Design review of a minibinder against a Verrucomicrobiota phosphoglycolate phosphatase

This site on phosphoglycolate phosphatase mixes hydrophobic side chains with acidic and basic ones across helices and loops. A binder has to cover the greasy patches while compensating the polar groups it takes out of water. All structures and effects described here came from computation and not from experiment.

Target sequence: MASPRYRHIIWDWNGTLLDDLDLCIEIMNGLLAPRGLAVLDRARHHALFDFPVRDYYRRLGFDTQRDPFERLSVDFIDVYDRRRWECRLHAEAEAMLRAARTAGISQSILSAYRQETLQEIVRHLGLADYFIRMIGLDNIYAHSKVELGRAWLQELGLPRDQVVLVGDTRHDHEVAQALEVDCVLVTWGHHSLEKLQTPGTRVVPNFSALATELGLAVTA

Starting binder, 63 residues: LSEKDRFDVDALPDDFTLDEALAAFAAFAAEVDKTDTSDFTDERFWFVLTEIVEFFKEREARQ

Predicted structure:
Amino acid sequence: MASPRYRHIIWDWNGTLLDDLDLCIEIMNGLLAPRGLAVLDRARHHALFDFPVRDYYRRLGFDTQRDPFERLSVDFIDVYDRRRWECRLHAEAEAMLRAARTAGISQSILSAYRQETLQEIVRHLGLADYFIRMIGLDNIYAHSKVELGRAWLQELGLPRDQVVLVGDTRHDHEVAQALEVDCVLVTWGHHSLEKLQTPGTRVVPNFSALATELGLAVTA
Amino acid sequence: LSEKDRFDVDALPDDFTLDEALAAFAAFAAEVDKTDTSDFTDERFWFVLTEIVEFFKEREARQ
């Protein structure tokens, strides 16, 4: 049996562990349909979604003079905040968390989500005990995932090559590069395979493949 | 982080409308865009918009 390659997993939350893609699509459709704009399905979301989000709104067909980016975003956030309690983890995600814990691998969350909101949803789902740290954005300066991740890795004290970040967007890969940790990207979140797959990136299509990349044995 | 990278939602006047808060944010965002073109800027903007939503929810609850 090979020794565990990683001693710590940093999880992105939205899209990666939390299955919120369909909710995001539904909310966006609530903004698109009243304006006579073509609605999203998963395929269209994957084709159009990318950063910066302002450009995404233009690709969706919003008239940004009539409907400013900031106003559309506030309308989206307001609905998301009320409905996030409907979301669950992706199927098999909790089995992955258990497998990592059984293997003696510690785990944390690093998210661009608001700190209080992150803690509330993780506790609501009964998942807090899997994580030694849950890190979201928590001040008026809106520190980046990179800045917060760097502080966390310094506190954690592990060699960077023993830490892996798991996320669902190209931005997550950029964060991992800046933190000098390994990265595995998953295809079941917001970014399409096309956007994730660049030279030097590790991309997995399902939790079984993720388990293999992380050196974990996952049981149902 | 410098003061120019700061948008303090708690400093918004109590009588600001949502439109006024968003105009203040747009002015802040325009200043940040002059010096930063990364996806990191997108994270900051989204977080501040989240804080604006929370500010107006809290104000409504106090009425």

The binder's second helix supplied most of the starting interface, while its first lay against target Glu70, Arg71 and Val74. Each variant was made from the incumbent, the best design so far, and compared with it. Edited residues are always the binder's, and their contact partners the target's.

The first variant changed Arg44 to Val and Thr50 to Lys in the second helix, where they touched target Ala142 and Arg114, respectively. It was predicted to bind worse. Val44 kept its contact, while Lys50 lay against Ile77 instead. A lysine near Arg114 may have been repelled, though neither edit was tested alone.

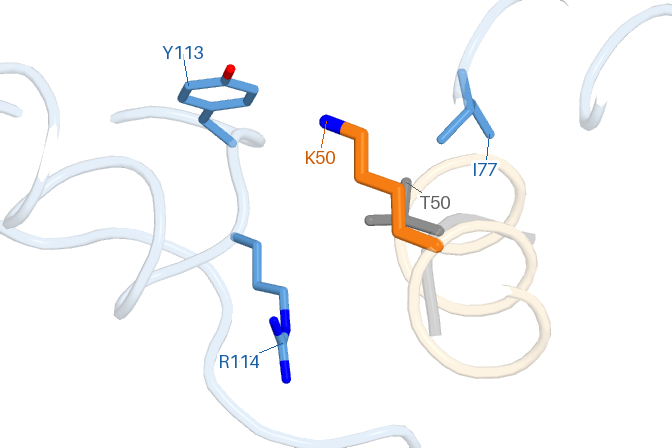
Thr50 to Lys near target Ile77, Tyr113 and Arg114, with the old side chain gray, the new one orange and target residues blue. These views use one predicted model apiece and draw its polar contacts as dashes; the text counts only contacts that most of the models share.

Asp42, in the second helix, touched target Pro52 and hydrogen-bonded to the backbone of target Val53. Changing Asp42 to Trp was disfavored by the calculation. The indole rested on Phe51 and Val53 without that bond, suggesting that bulk did not make up for a lost hydrogen-bond acceptor.

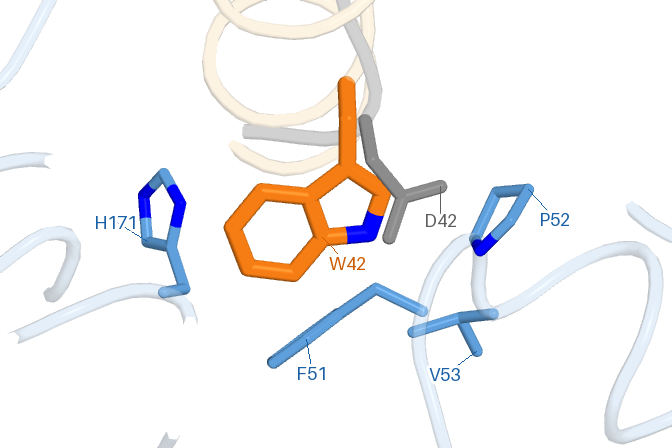
Asp42 to Trp beside target Phe51, Pro52 and Val53.

Phe40 to Glu replaced a second-helix ring that lay against target Ser144. The edit was predicted to boost binding and was carried forward. Glu40 kept the contact and added a hydrogen bond, so a carboxylate probably suited the serine better. Elsewhere, binder Asp33 gained a salt bridge to Arg54.

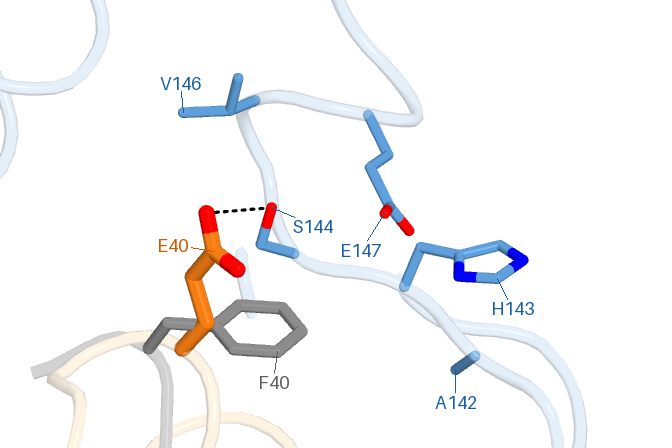
Phe40 to Glu near target Ser144 and Val146.

Glu43 to Lys and Phe47 to Val came together in the second helix. Glu43 had hydrogen-bonded to target His171, and Phe47 had covered Arg114, Leu137, Asp138, Asn139 and Ala142. The pair was inferior by the score. Lys43 touched His171 without bonding, and the smaller Val47 no longer reached Asp138 or Ala142. Either loss could have been responsible.

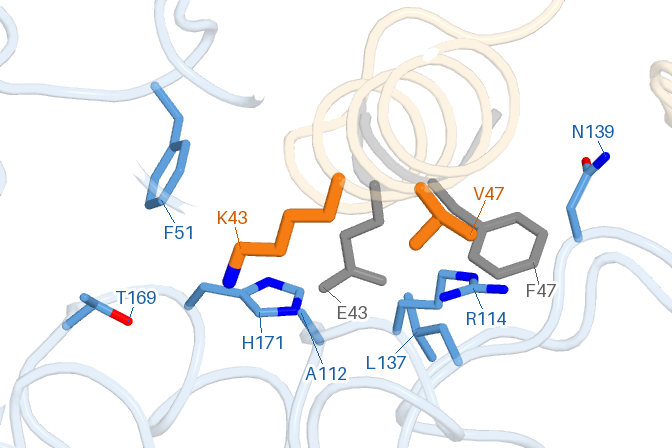
Glu43 to Lys and Phe47 to Val among target Arg114, Leu137, Asn139 and His171.

Leu1 to Tyr altered the N-terminus, which had no steady partner, and Arg44 to Tyr replaced a residue that grazed target Ala142. This variant was expected to be a stronger binder and became the incumbent. Tyr1 settled on Ala142, Tyr44 made no lasting contact, and binder Asp8 gained a hydrogen bond to Asn139. Better coverage of this target loop may have helped, but the credit could not be divided.

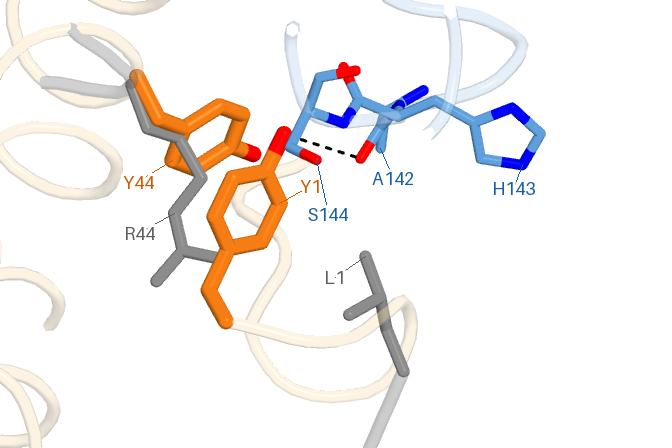
Leu1 to Tyr and Arg44 to Tyr near target Ala142, His143 and Ser144, with the old binder laid onto the new pose.

Asp42 to Gln changed the backbone partner of target Val53, while Lys57 to Arg changed the second helix's salt bridge to Asp81. The score was essentially level, and the incumbent stayed. Gln42 lost the backbone bond, and Arg57 bridged to both Asp78 and Asp81 but approached the like-charged Arg82. Gains and losses may have cancelled.

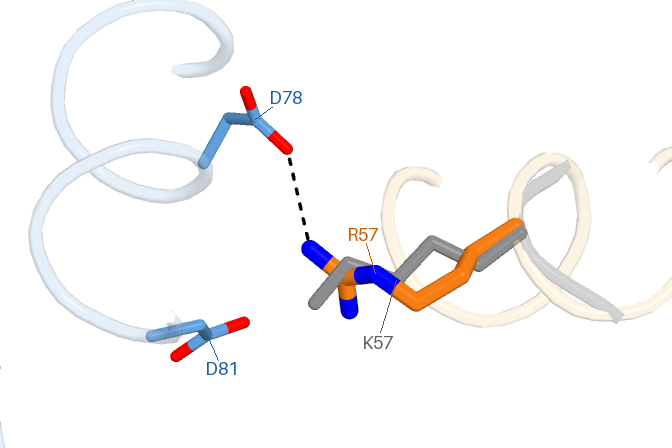
Lys57 to Arg beside target Asp78 and Asp81.

In the first helix, Asp19 formed a salt bridge with target Arg71, and Leu22 lay on Glu70, Arg71 and Val74. Changing Asp19 to Trp and Leu22 to Arg was predicted to diminish binding greatly. No reliable pose emerged, so it is only an inference that removing an acid and adding a base beside Arg71 did the damage.

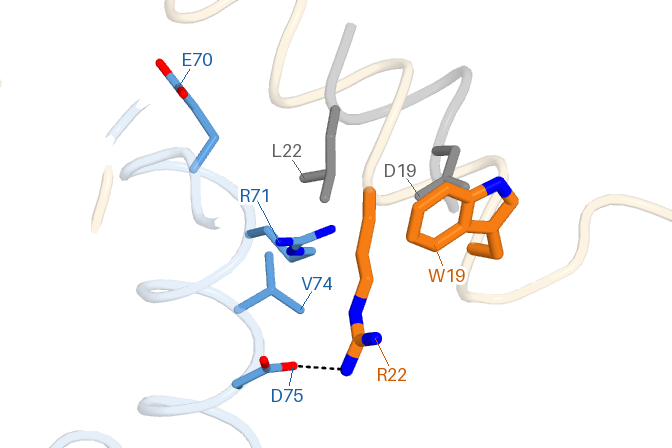
Asp19 to Trp and Leu22 to Arg near target Glu70, Arg71 and Val74.

Thr50 to Met lengthened a side chain that by then touched target Ile77 and Arg114. Predicted binding was about the same, and the edit was not kept. Methionine retained both partners and reached Tyr113, a gain perhaps offset by losses elsewhere, including the bond from binder Asp8 to Asn139.

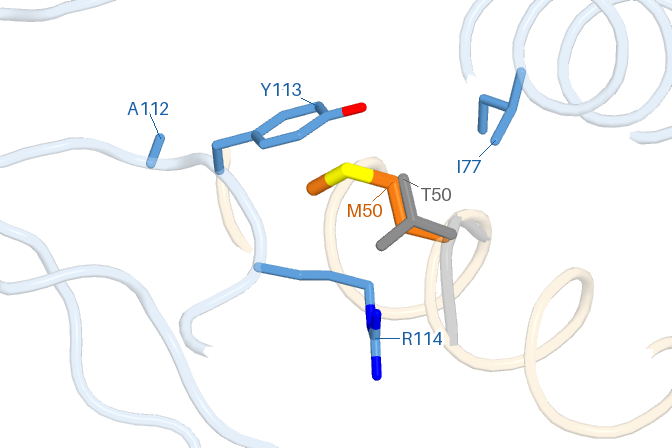
Thr50 to Met among target Ile77, Tyr113 and Arg114.

Ala26 to Tyr enlarged a first-helix residue that brushed target Glu70, and Lys57 to Glu reversed the charge paired with Asp81. The result was expected to be a weaker binder. Tyr26 leaned on Glu70, but Glu57 now faced Asp78 and Asp81, making repulsion between acids the likelier cause.

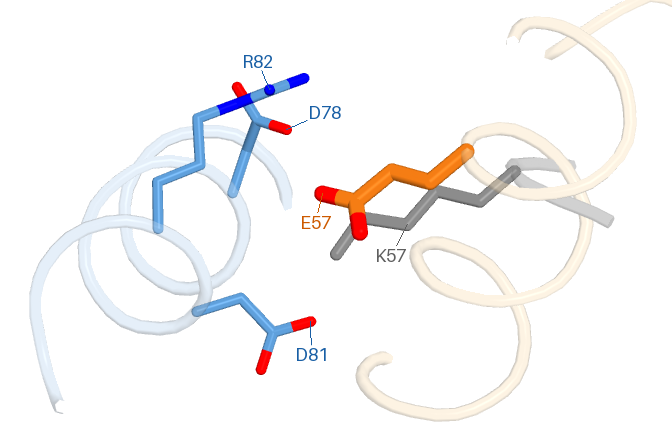
Lys57 to Glu near target Asp78, Asp81 and Arg82.

Glu51 to Gln neutralized the second helix's salt-bridge partner for target Arg114. The calculation showed no real preference, so Glu51 stayed. The amide hydrogen-bonded to Arg114 and touched Asn139, which suggested that the charge was dispensable.

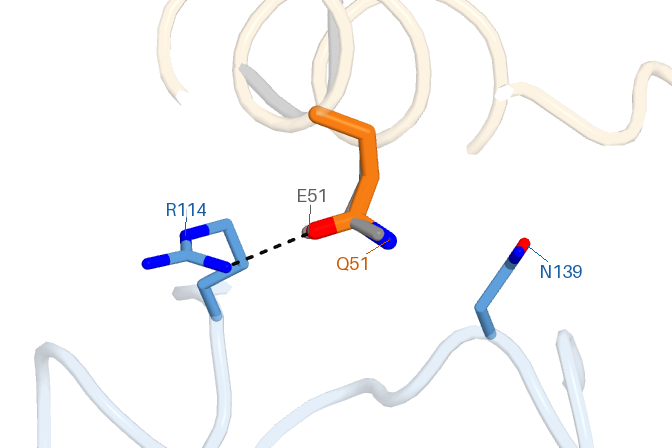
Glu51 to Gln beside target Arg114 and Asn139.

Asp10 to Gly removed a loop side chain hydrogen-bonded to target Asn139, and Glu51 to Tyr replaced the acid facing Arg114. This combination was disfavored by the calculation. Gly10 only skimmed Tyr141, Tyr51 lay on Ile140, and binder Asp8 also lost its bond to Asn139. The new packing apparently did not repay the lost polar contacts.

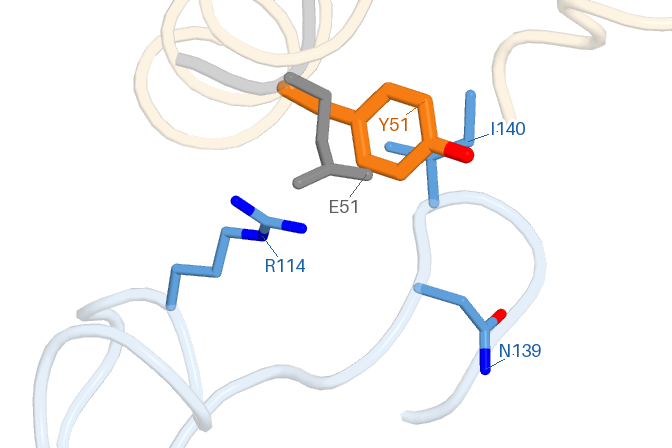
Glu51 to Tyr near target Arg114, Asn139 and Ile140.

Glu40 to Met and Asp42 to Ile put hydrophobic residues where acids had hydrogen-bonded to target Ser144 and the Val53 backbone. The variant was far inferior by the score and could not be placed on the target with confidence. Losing both polar anchors at once was a plausible cause.

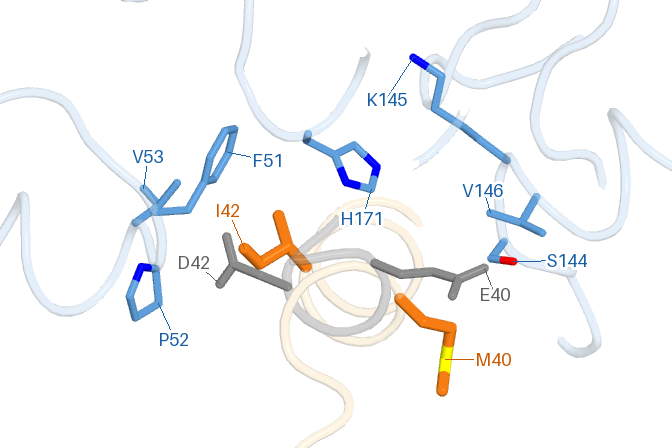
Glu40 to Met and Asp42 to Ile near target Pro52, Val53 and Ser144.

Asp19 to Tyr and Glu40 to Lys replaced the acids that engaged target Arg71 and Ser144. The design was predicted to bind much worse. Tyr19 found no steady partner and Lys40 only grazed Ala142, so the binder had probably loosened its hold at two separate places.

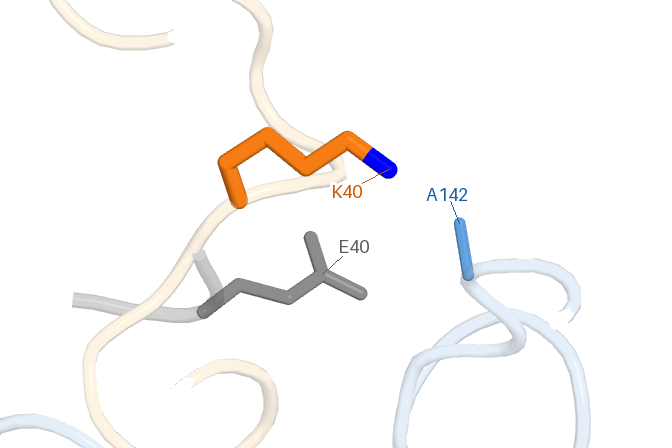
Glu40 to Lys near target Ala142, with the old binder laid onto the new pose.

Tyr1 to Leu reverted the residue on target Ala142, while Phe47 to Ile replaced the ring spanning Arg114 and Leu137 through Asn139. Together they were predicted to diminish binding. Leu1 had no lasting contact, and Ile47 retained only Leu137. As with valine, a branched aliphatic residue seemed to cover less than the ring, although the reversion could also have contributed.

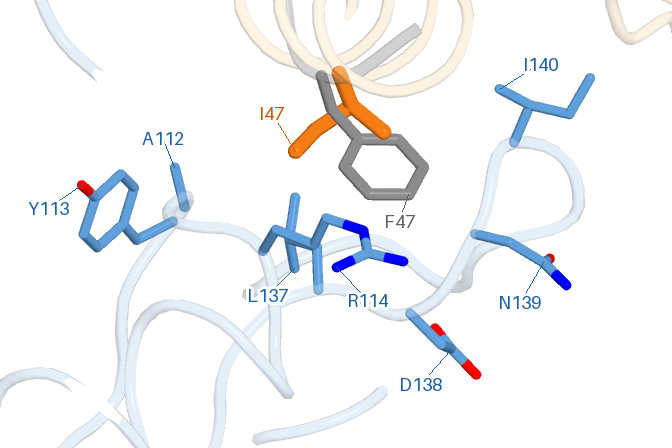
Phe47 to Ile among target Arg114, Leu137, Asp138 and Asn139.

Glu51 to Gly removed the side chain paired with target Arg114 altogether. Predicted binding hardly moved, and the incumbent remained. Glycine made only marginal contact with Arg114, further suggesting that this salt bridge contributed little.

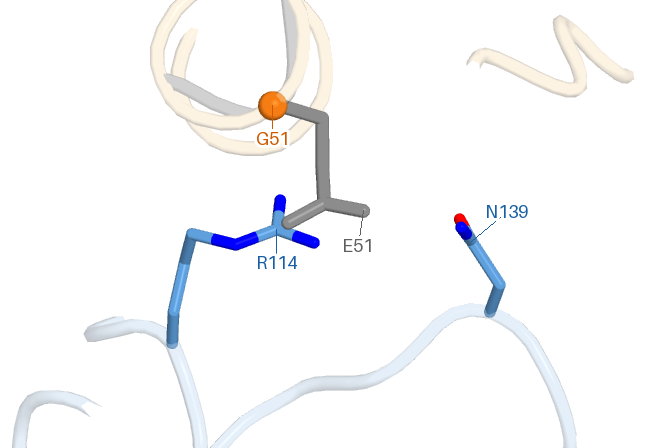
Glu51 to Gly beside target Arg114 and Asn139.

Phe16 to Ile changed a loop residue with no steady target contact, and Asp33 to Glu lengthened the first-helix acid bridged to Arg54. The pair was superior by the score, and both edits were carried forward. Ile16 still had no partner and Glu33 scarcely reached Arg54, so their own contacts did not explain the gain. Binder Asp42 and Glu43 newly touched Phe51, perhaps reflecting a small shift in fit.

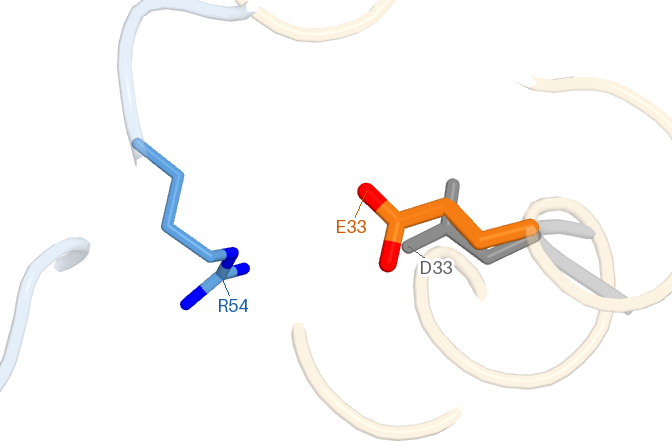
Asp33 to Glu beside target Arg54.

Leu22 to Asn put a polar residue where leucine touched target Glu70, Arg71 and Val74. The score was comparable, and the edit was not adopted. Asn22 kept only Glu70, but binder Leu18 picked up Val74, possibly compensating.

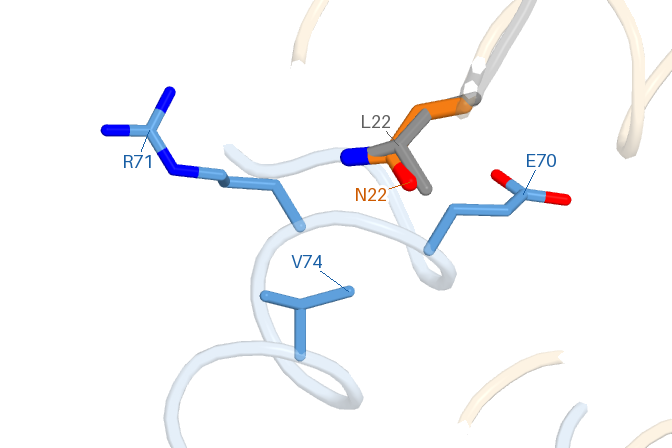
Leu22 to Asn near target Glu70, Arg71 and Val74.

Glu40 to Tyr replaced the acid that bonded to target Ser144 and touched Val146 and His171, while Lys57 to Asn replaced the base paired with Asp81. This variant was predicted to bind worse. Tyr40 merely rested on Ser144, and Asn57 hydrogen-bonded to Asp78 in place of the salt bridge. Either could have mattered, though the result agreed with the earlier preference for glutamate over a ring at position 40.

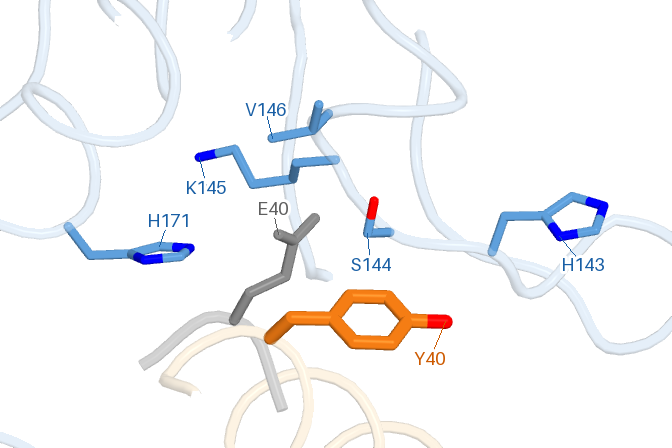
Glu40 to Tyr near target Ser144, Val146 and His171.

The best design overall carried Leu1 to Tyr, Phe16 to Ile, Asp33 to Glu, Phe40 to Glu and Arg44 to Tyr. It was predicted to bind far better than the start, with a confidently modelled interface.

Final sequence: YSEKDRFDVDALPDDITLDEALAAFAAFAAEVEKTDTSDETDEYFWFVLTEIVEFFKEREARQ

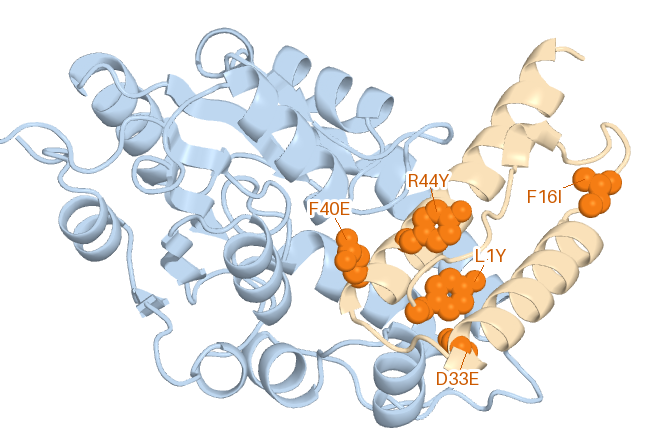
The final complex, with the target pale blue, the binder pale orange and side chains that differ from the start as orange spheres.

The predictions favored a second helix with acidic hydrogen-bond acceptors followed by aromatic residues. Binder Glu40, Asp42 and Glu43 engaged target Ser144, the Val53 backbone and His171, respectively, with single edits supporting the first two. Binder Phe47 covered target Arg114 and the Leu137 loop, and Trp46, never varied, lay among target Val53, Phe69, Ser73, Phe76 and Ile77. Paired edits suggested keeping an acid at binder position 19 for target Arg71 and a base at 57 for Asp81. The tyrosines at 1 and 44 were favored only as a pair, as were Ile16 and Glu33, while positions 22, 50 and 51 tolerated the single substitutions tried.

The calculations disfavored designs with hydrophobic residues at binder position 40 or 42, smaller aliphatic residues at 47, lysine at 40, 43 or 50, or an acid at 57, although most of that evidence came from combined edits. The largest predicted losses came when Asp19 or Glu40 was replaced together with another interface residue, so these polar anchors were the most prudent to preserve.